The target was the GxxExxY protein from Bacteria candidate phyla, with the sequence: MATNNTNKKHTVSVKVIYPELSYQIVGILFNAHKELGMYAREKQYGDYIEKALKENGVICEREFDIGGSGNIVDFLIENKIVLELKTVKEMPQDNFRQIQNYLQQTKKRLGILVNFQESHLQPKRIIRIDNV

The starting design was a minibinder of 66 residues: SLSDEELEKILKSMSPREIRVMENYLEKNEIDTKNMSDFEKVKALNDLLESQGGTIKFFMDIVRSQ

Here is the predicted structure of the unmutated complex.
Amino acid sequence: MATNNTNKKHTVSVKVIYPELSYQIVGILFNAHKELGMYAREKQYGDYIEKALKENGVICEREFDIGGSGNIVDFLIENKIVLELKTVKEMPQDNFRQIQNYLQQTKKRLGILVNFQESHLQPKRIIRIDNV
Amino acid sequence: SLSDEELEKILKSMSPREIRVMENYLEKNEIDTKNMSDFEKVKALNDLLESQGGTIKFFMDIVRSQ
Repeated sequence: MATNNTNKKHTVSVKVIYPELSYQIVGILFNAHKELGMYAREKQYGDYIEKALKENGVICEREFDIGGSGNIVDFLIENKIVLELKTVKEMPQDNFRQIQNYLQQTKKRLGILVNFQESHLQPKRIIRIDNV
Repeated sequence: SLSDEELEKILKSMSPREIRVMENYLEKNEIDTKNMSDFEKVKALNDLLESQGGTIKFFMDIVRSQ
């Protein structure tokens, strides 16, 4: 089937990457923000998130060193999703570049970047850029 | 942010393969490209990347390094 007008083909080409896991993670991030507020320390958000992931039976590796490179991601969740936490007033422009590099090095398809020092939390889904 | 003129220059520099990569990235980000012109795709890509904290120039660097 070569046409783009079939529901089957369209569904495959628009498919959201890890929709259930990413939704679950985002929910935990909103709960962390609600419970800790916007001025907690990064470790406090990390501790909350790790506990919540464990309570939901979600496997994670915290402070994951990418292949011994010294590049540390805050979480690798279910060996699928890279999660980066920030607690900064202004997000540096190079965070996107950093996450893309992490995704390329780990060969993971999805990253989530979140800054907790915001009155309205806005987690960002960042999909690895691929040539294929 | 980039002007329409700058985005048009970027589009003119893109190979057919690079256009397909752009389309795939937009679709993975839940942006339907079916009825978009190539310029509309470049503009949507620029807006998407800026919302993620990135730039279209960095996107092109990655695509071209592979």

None of these binders was made or assayed, so every structure and every effect on binding is a prediction.

The first mutant, Glu27→Phe/Asp32→Tyr, was about as likely to bind as the starting design, by the model. Glu27, in the binder's second helix, had only grazed target Ser13 and Val14, and Asp32, in the following loop, had no lasting partner. Both new rings settled against Val14, but covering this loop residue brought no evident benefit, and the starting design remained the running best.

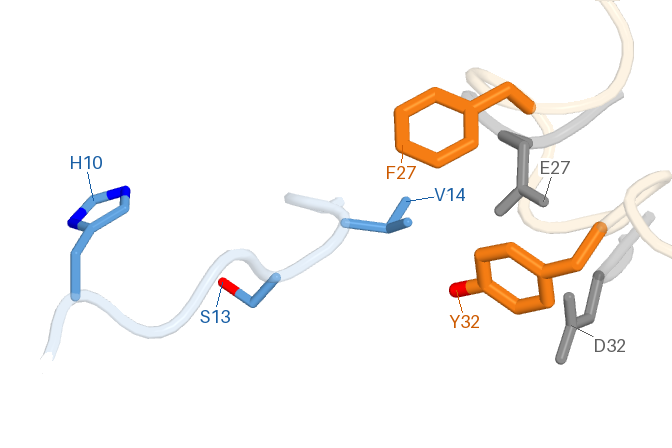
Glu27→Phe/Asp32→Tyr is shown with the old side chains in gray, the new ones in orange, and target His10, Ser13 and Val14 in blue. Only one of the repeated predictions is pictured each time, with dashes for its possible hydrogen bonds; only those that persist from model to model count as bonds in the text.

Val63→Tyr, in the binder's fourth helix, was expected to hurt badly. Valine had hydrogen-bonded to target Asn131 through its backbone, and tyrosine both bonded to that residue and leaned against it. However, binder Arg17 and Val21 lost their own contacts with Asn131, and binder Phe58 left target Gln100. The large ring may have displaced its neighbors from a site they shared.

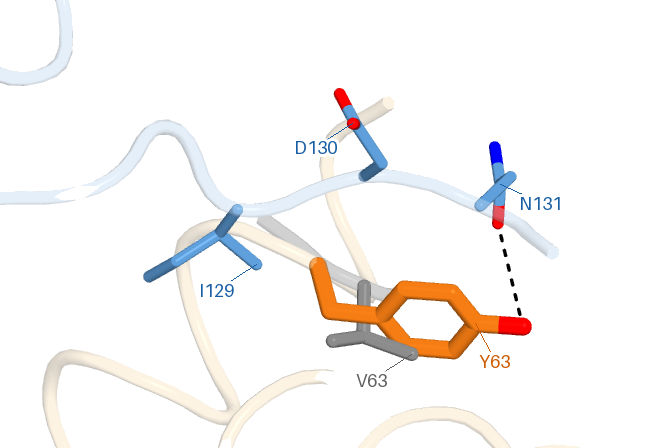
Val63→Tyr is seen beside target Ile129, Asp130 and Asn131.

The swap Gly54→Met made the design less likely to bind, by the model. In the loop before the binder's fourth helix, glycine had scarcely reached target Phe96, whereas methionine lay against both Phe96 and Gln100. Meanwhile binder Leu49 came away from Phe96, binder Glu30 left target Val16, and the backbone of binder Ser51 lost its hydrogen bond to target Lys124. The added packing was apparently worth less than what it disrupted.

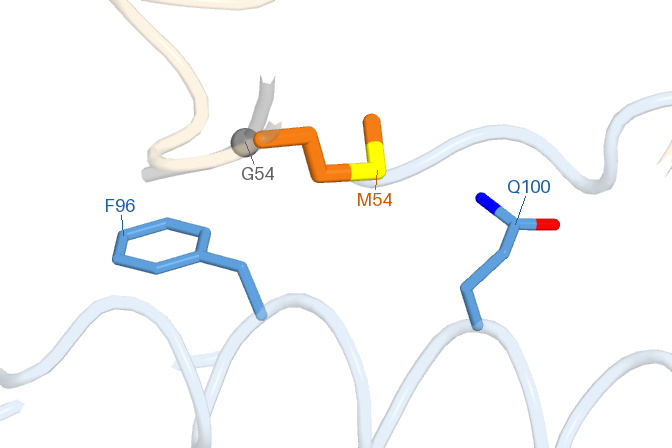
Gly54→Met appears with target Phe96 and Gln100.

Asn24→Ile/Val63→Leu was expected to make little difference and was not kept. On the binder's second helix, Asn24 had brushed target Val132, and isoleucine found no regular partner. Leu63 preserved the backbone hydrogen bond to target Asn131. Such a bond needs no particular side chain, and leucine was perhaps compact enough to avoid the disturbance seen with tyrosine.

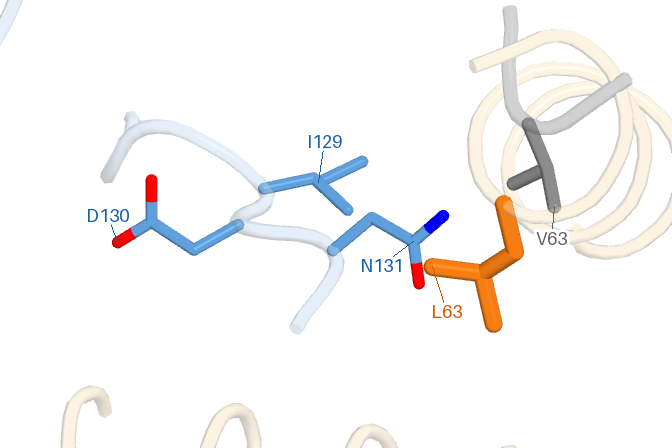
Val63→Leu is drawn with target Ile129, Asp130 and Asn131.

By the model, the mutant Gly53→Leu/Thr55→Leu was far less likely to bind. Both positions lay in the loop between the binder's third and fourth helices, where Gly53 had skimmed target Gln93, Phe96 and Lys124, and Thr55 had skimmed Gln93. The mutant could not be placed reliably on the target, so no new contacts could explain the result. Possibly the loop had no room for leucines, or needed the backbone angles that glycine allows.

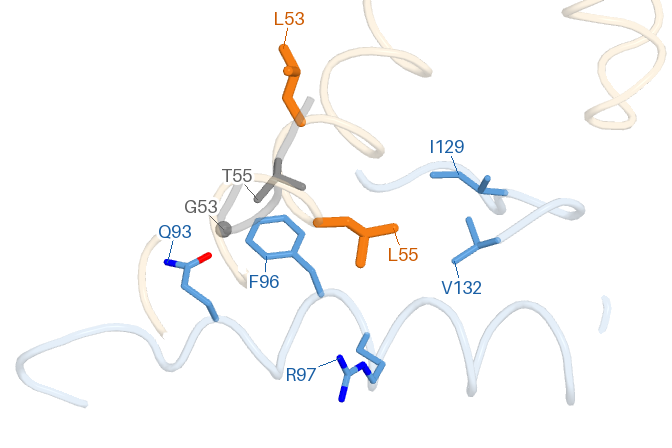
Gly53→Leu/Thr55→Leu is shown with target residues including Gln93, Phe96 and Arg97.

Tyr25→Asp/Leu49→Arg was expected to hurt severely. From the binder's second helix, Tyr25 had rested on target Ile127 and Ile129 and hydrogen-bonded to the Ile127 backbone, while Leu49, in the third helix, had covered target Phe96. No dependable arrangement emerged for the mutant. Charged groups are costly to bury against hydrocarbon, which offered a likely reason, although the damage could not be divided between the swaps.

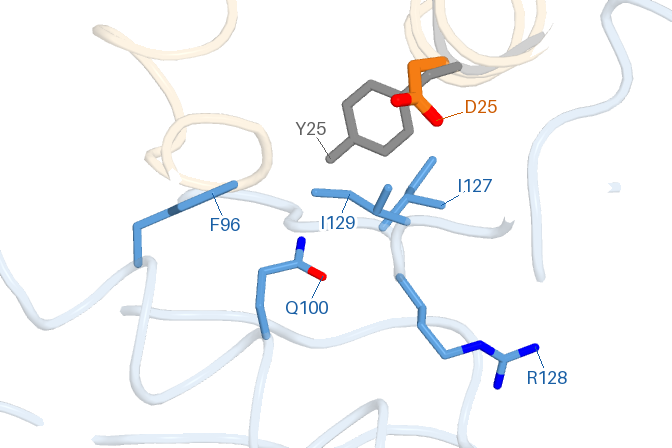
Tyr25→Asp is shown with the mutant laid onto the earlier design's pose, near target Phe96, Gln100, Ile127 and Ile129.

With Arg20→Gln/Glu27→Ile, both in the binder's second helix, predicted binding stayed about level. Position 20 made no persistent contact before or after. Isoleucine at 27 turned a glancing approach to target Val14 into real packing, as phenylalanine had done, again without apparent reward. The starting design was still the running best.

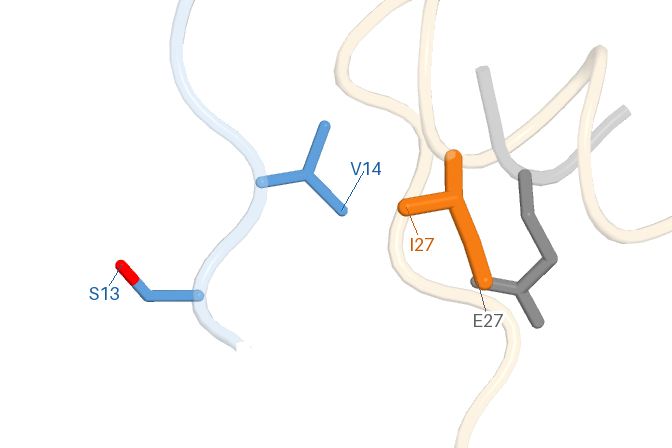
Glu27→Ile is seen next to target Ser13 and Val14.

The mutant Glu30→Gly/Lys34→Glu was expected neither to help nor to hurt, and was set aside. In the loop after the binder's second helix, Glu30 had lain against target Val16, while glycine only brushed target Val14 and Lys15. Position 34 had no stable partner with either charge. The glutamate's packing therefore seemed dispensable.

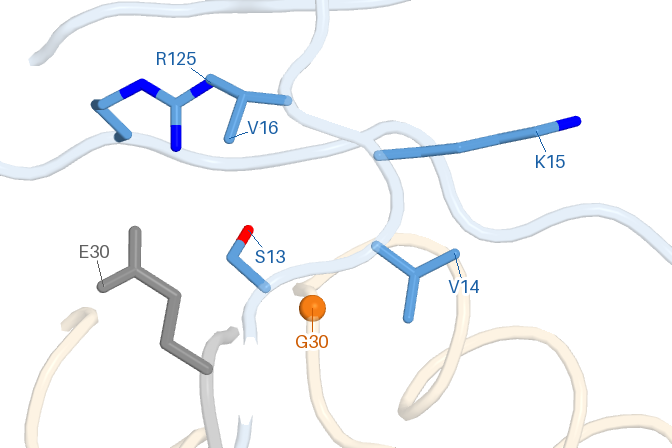
Glu30→Gly appears with target Val14, Lys15, Val16 and Arg125.

Asn24→Asp/Glu30→Arg was expected to help, and this mutant became the running best. Binder Asp24 packed against target Val132, which asparagine had hardly reached, although it also sat near the like charge of target Asp130. Binder Arg30 spanned target Val14 and Val16, where glutamate had met only Val16; the long hydrocarbon stem of arginine suits such surfaces. Target Asn131 lost its packing with binder Val21 and a hydrogen bond with binder Gln66. The broader packing may have outweighed these costs, but neither swap was tried alone.

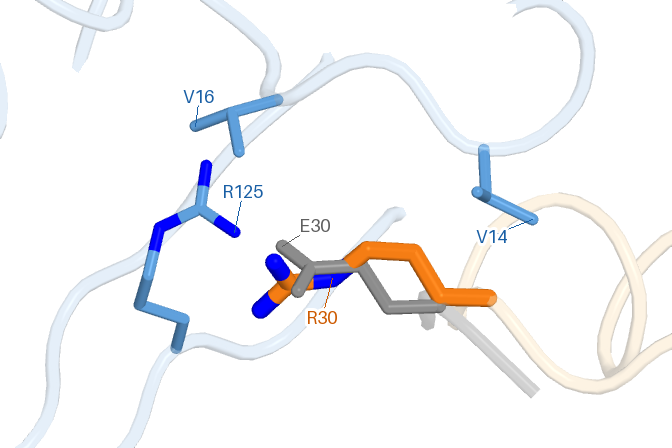
Glu30→Arg is drawn with target Val14, Val16 and Arg125.

Adding Glu27→Asn/Leu49→Val made the design more likely to bind, by the model, and both swaps were carried forward. Binder Asn27 stayed at the fringe of target Val14, and the shorter Val49 still met target Phe96. Binder Ile62 now joined it on Phe96, and binder Gln52 packed against target Ile126, as it had in the starting design. A smaller residue at 49 may have let the helices seat more closely, though removing the charge at 27 could also have contributed.

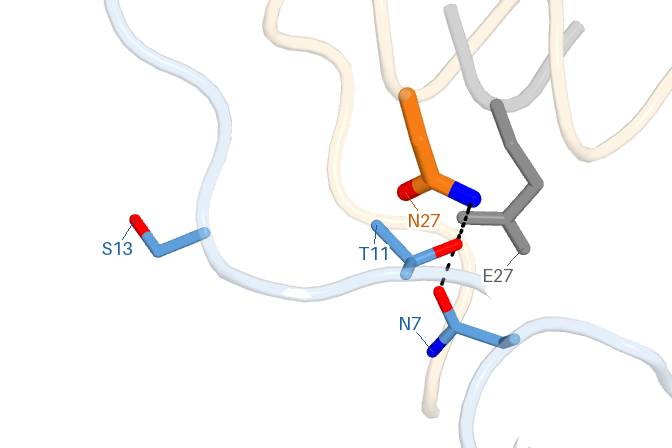
Glu27→Asn is shown with target Asn7, Thr11 and Ser13.

Arg20→Asn/Asn29→Val, in the binder's second helix, was expected to hurt. Position 20 remained marginal to target Val132, while Val29 lightly touched target Ser13, Val14 and Val16 as well as Ile127, which asparagine had grazed. The whole binder shifted. Its Gln52 gained a hydrogen bond to the Ile127 backbone and its Gln66 packed against target Asn131, but its Tyr25 and Ser51 lost hydrogen bonds to target Gln100 and Lys124, respectively, and its Arg30 left target Val16. The new seating appeared to be a poor exchange.

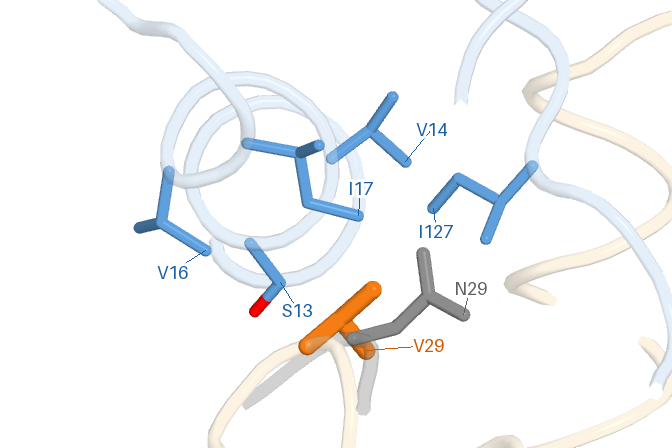
Asn29→Val is shown with the old binder laid onto the new pose, near target Val14, Val16, Ile17 and Ile127.

The single swap Asn27→Leu left the modelled likelihood of binding essentially unchanged, so asparagine stayed. Leucine made firm contact with target Val14, which asparagine had merely approached. Together with the phenylalanine and isoleucine mutants, this suggested that a hydrophobic side chain at binder position 27 reached Val14 readily but earned little there.

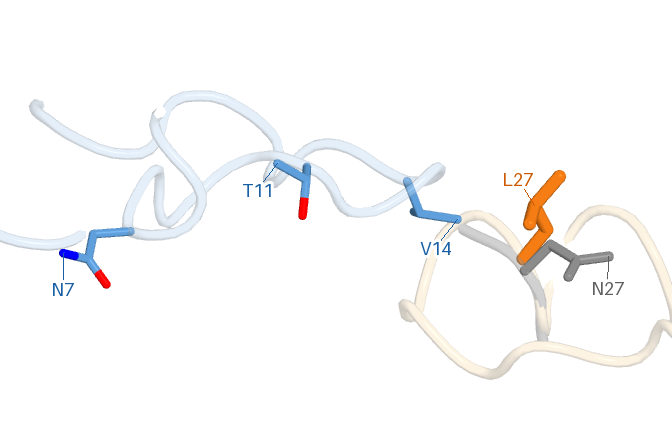
Asn27→Leu appears with target Asn7, Thr11 and Val14.

No appreciable effect was expected from Lys34→Arg, and the running best stood. Neither side chain engaged the target consistently from this binder loop. The swap conserved the positive charge, but since the earlier mutant carrying glutamate here was also neutral, the position probably mattered little to recognition.

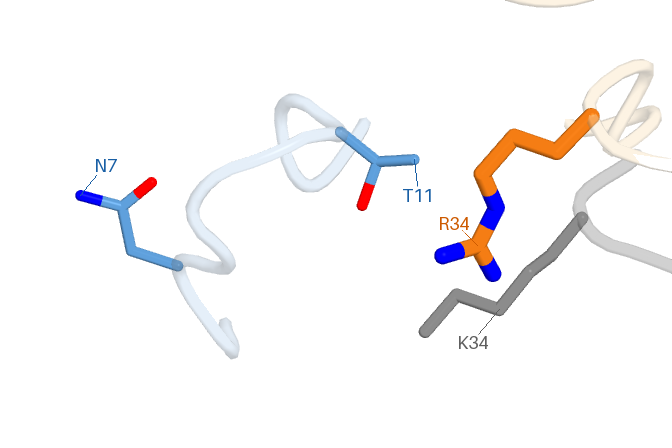
Lys34→Arg is drawn with target Asn7 and Thr11.

Phe58→Gln, in the binder's fourth helix, was expected to help and was taken into the running best. The ring, which had lain against target Phe96, Arg97 and Gln100 at the start, by now sat among target Gln93, Asp94 and Arg97. Glutamine exchanged that packing for a hydrogen bond to the Gln93 backbone. These neighbors were all polar or charged, so an amide plausibly matched them better than a bulky hydrophobic ring.

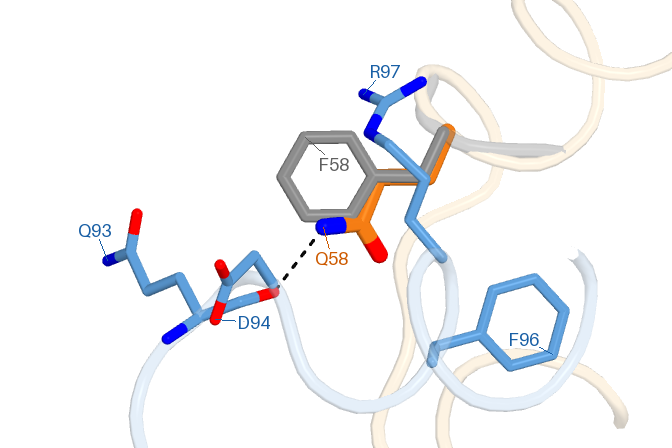
Phe58→Gln is seen among target Gln93, Asp94, Phe96 and Arg97.

The mutant Lys28→Phe/Asn29→Phe was much less likely to bind, by the model. At the end of the binder's second helix, Lys28 had both packed against target Ile127 and formed a salt bridge with target Asp130, while Asn29 had only skirted Ile127. Both rings met Ile127, and Phe28 also reached target Ile17, but the salt bridge was gone. Binder Asp24 drew away from Asp130 and target Val132, and binder Tyr25 lost its hydrogen bond to target Gln100. The missing charge, the added bulk or both could have been responsible.

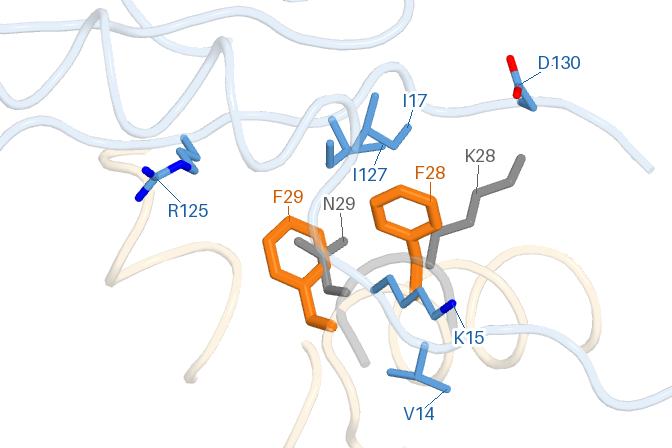
Lys28→Phe/Asn29→Phe is shown with target residues including Ile17, Ile127 and Asp130.

Tyr25→Arg was expected to hurt greatly. In the running best, this binder tyrosine lay across target Ile127, Arg128 and Ile129 and hydrogen-bonded to both target Gln100 and the Ile127 backbone. With arginine, no trustworthy placement was found. Arginine can donate hydrogen bonds, but its flexible, charged side chain was presumably a poor substitute for a ring resting on isoleucines. The earlier mutant carrying aspartate here fitted the same reading.

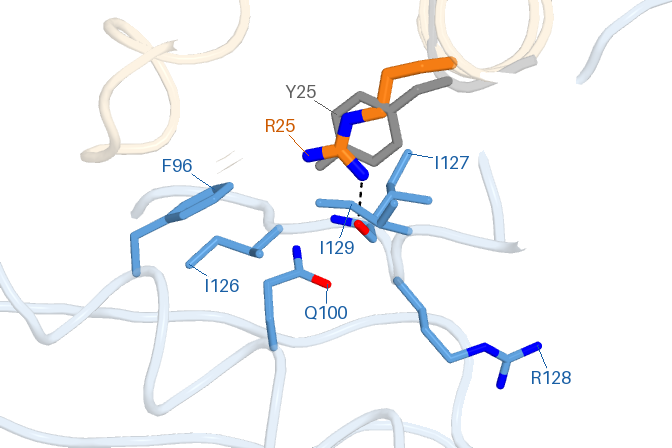
Tyr25→Arg is shown with the mutant laid onto the earlier design's pose, beside target Gln100, Ile127, Arg128 and Ile129.

After Asp61→Ser, in the binder's fourth helix, the design was about as likely to bind as before, by the model, and the swap was not retained. Aspartate had formed a salt bridge with target Arg97, whereas serine had no enduring contact. An ion pair often does little more than repay the cost of shedding water, which may explain why this one was not missed.

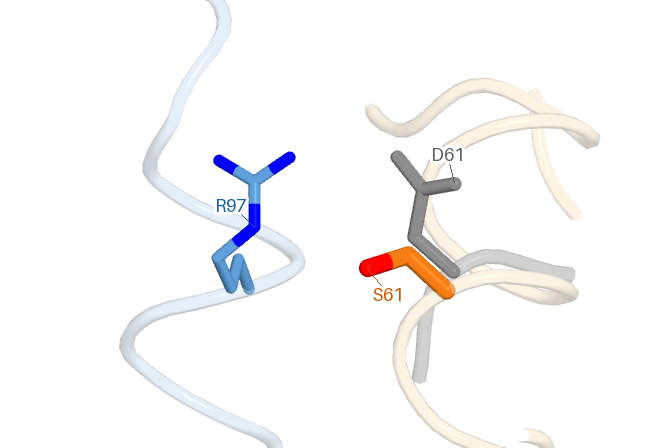
Asp61→Ser appears beside target Arg97.

The best design overall carried Asn24→Asp/Glu27→Asn/Glu30→Arg/Leu49→Val/Phe58→Gln. By the model, it was far more likely to bind than the starting design, and its interface was predicted with confidence.

Its sequence was: SLSDEELEKILKSMSPREIRVMEDYLNKNRIDTKNMSDFEKVKALNDLVESQGGTIKQFMDIVRSQ

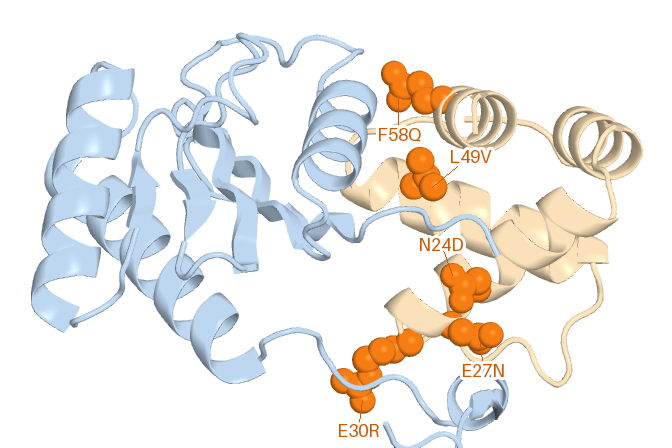
The whole final complex is shown with the target in pale blue, the binder in pale orange, and the side chains that differ from the start as orange spheres.

The predictions favored a binder that covered the target's hydrophobic Phe96, Ile126, Ile127 and Ile129 and hydrogen-bonded to the nearby backbone. Binder Tyr25 was the clearest requirement, supplying both a flat ring and a polar tip. Binder Val49, Phe59 and Ile62 provided hydrophobic packing, Gln52 combined packing with a bond to the backbone of target Arg125, and Lys28 served both Ile127 and target Asp130. Binder Arg17, Ser51 and Gln66 added hydrogen bonds, although these, like positions 52, 59 and 62, were never varied.

Around that core, the predictions preferred polar glutamine to phenylalanine at binder position 58, and favored Asp24 with Arg30 and Asn27 with Val49, each supported only as a pair. They disfavored a charged residue at 25, paired aromatic rings at 28 and 29, Asn20 together with Val29, larger side chains in the loop from 53 to 55, and tyrosine at 63, where valine or leucine sufficed. Extra hydrophobic contact with target Val14 from position 27 and the salt bridge to target Arg97 counted for little, and added bulk was expected to hurt where it cost the binder established contacts elsewhere.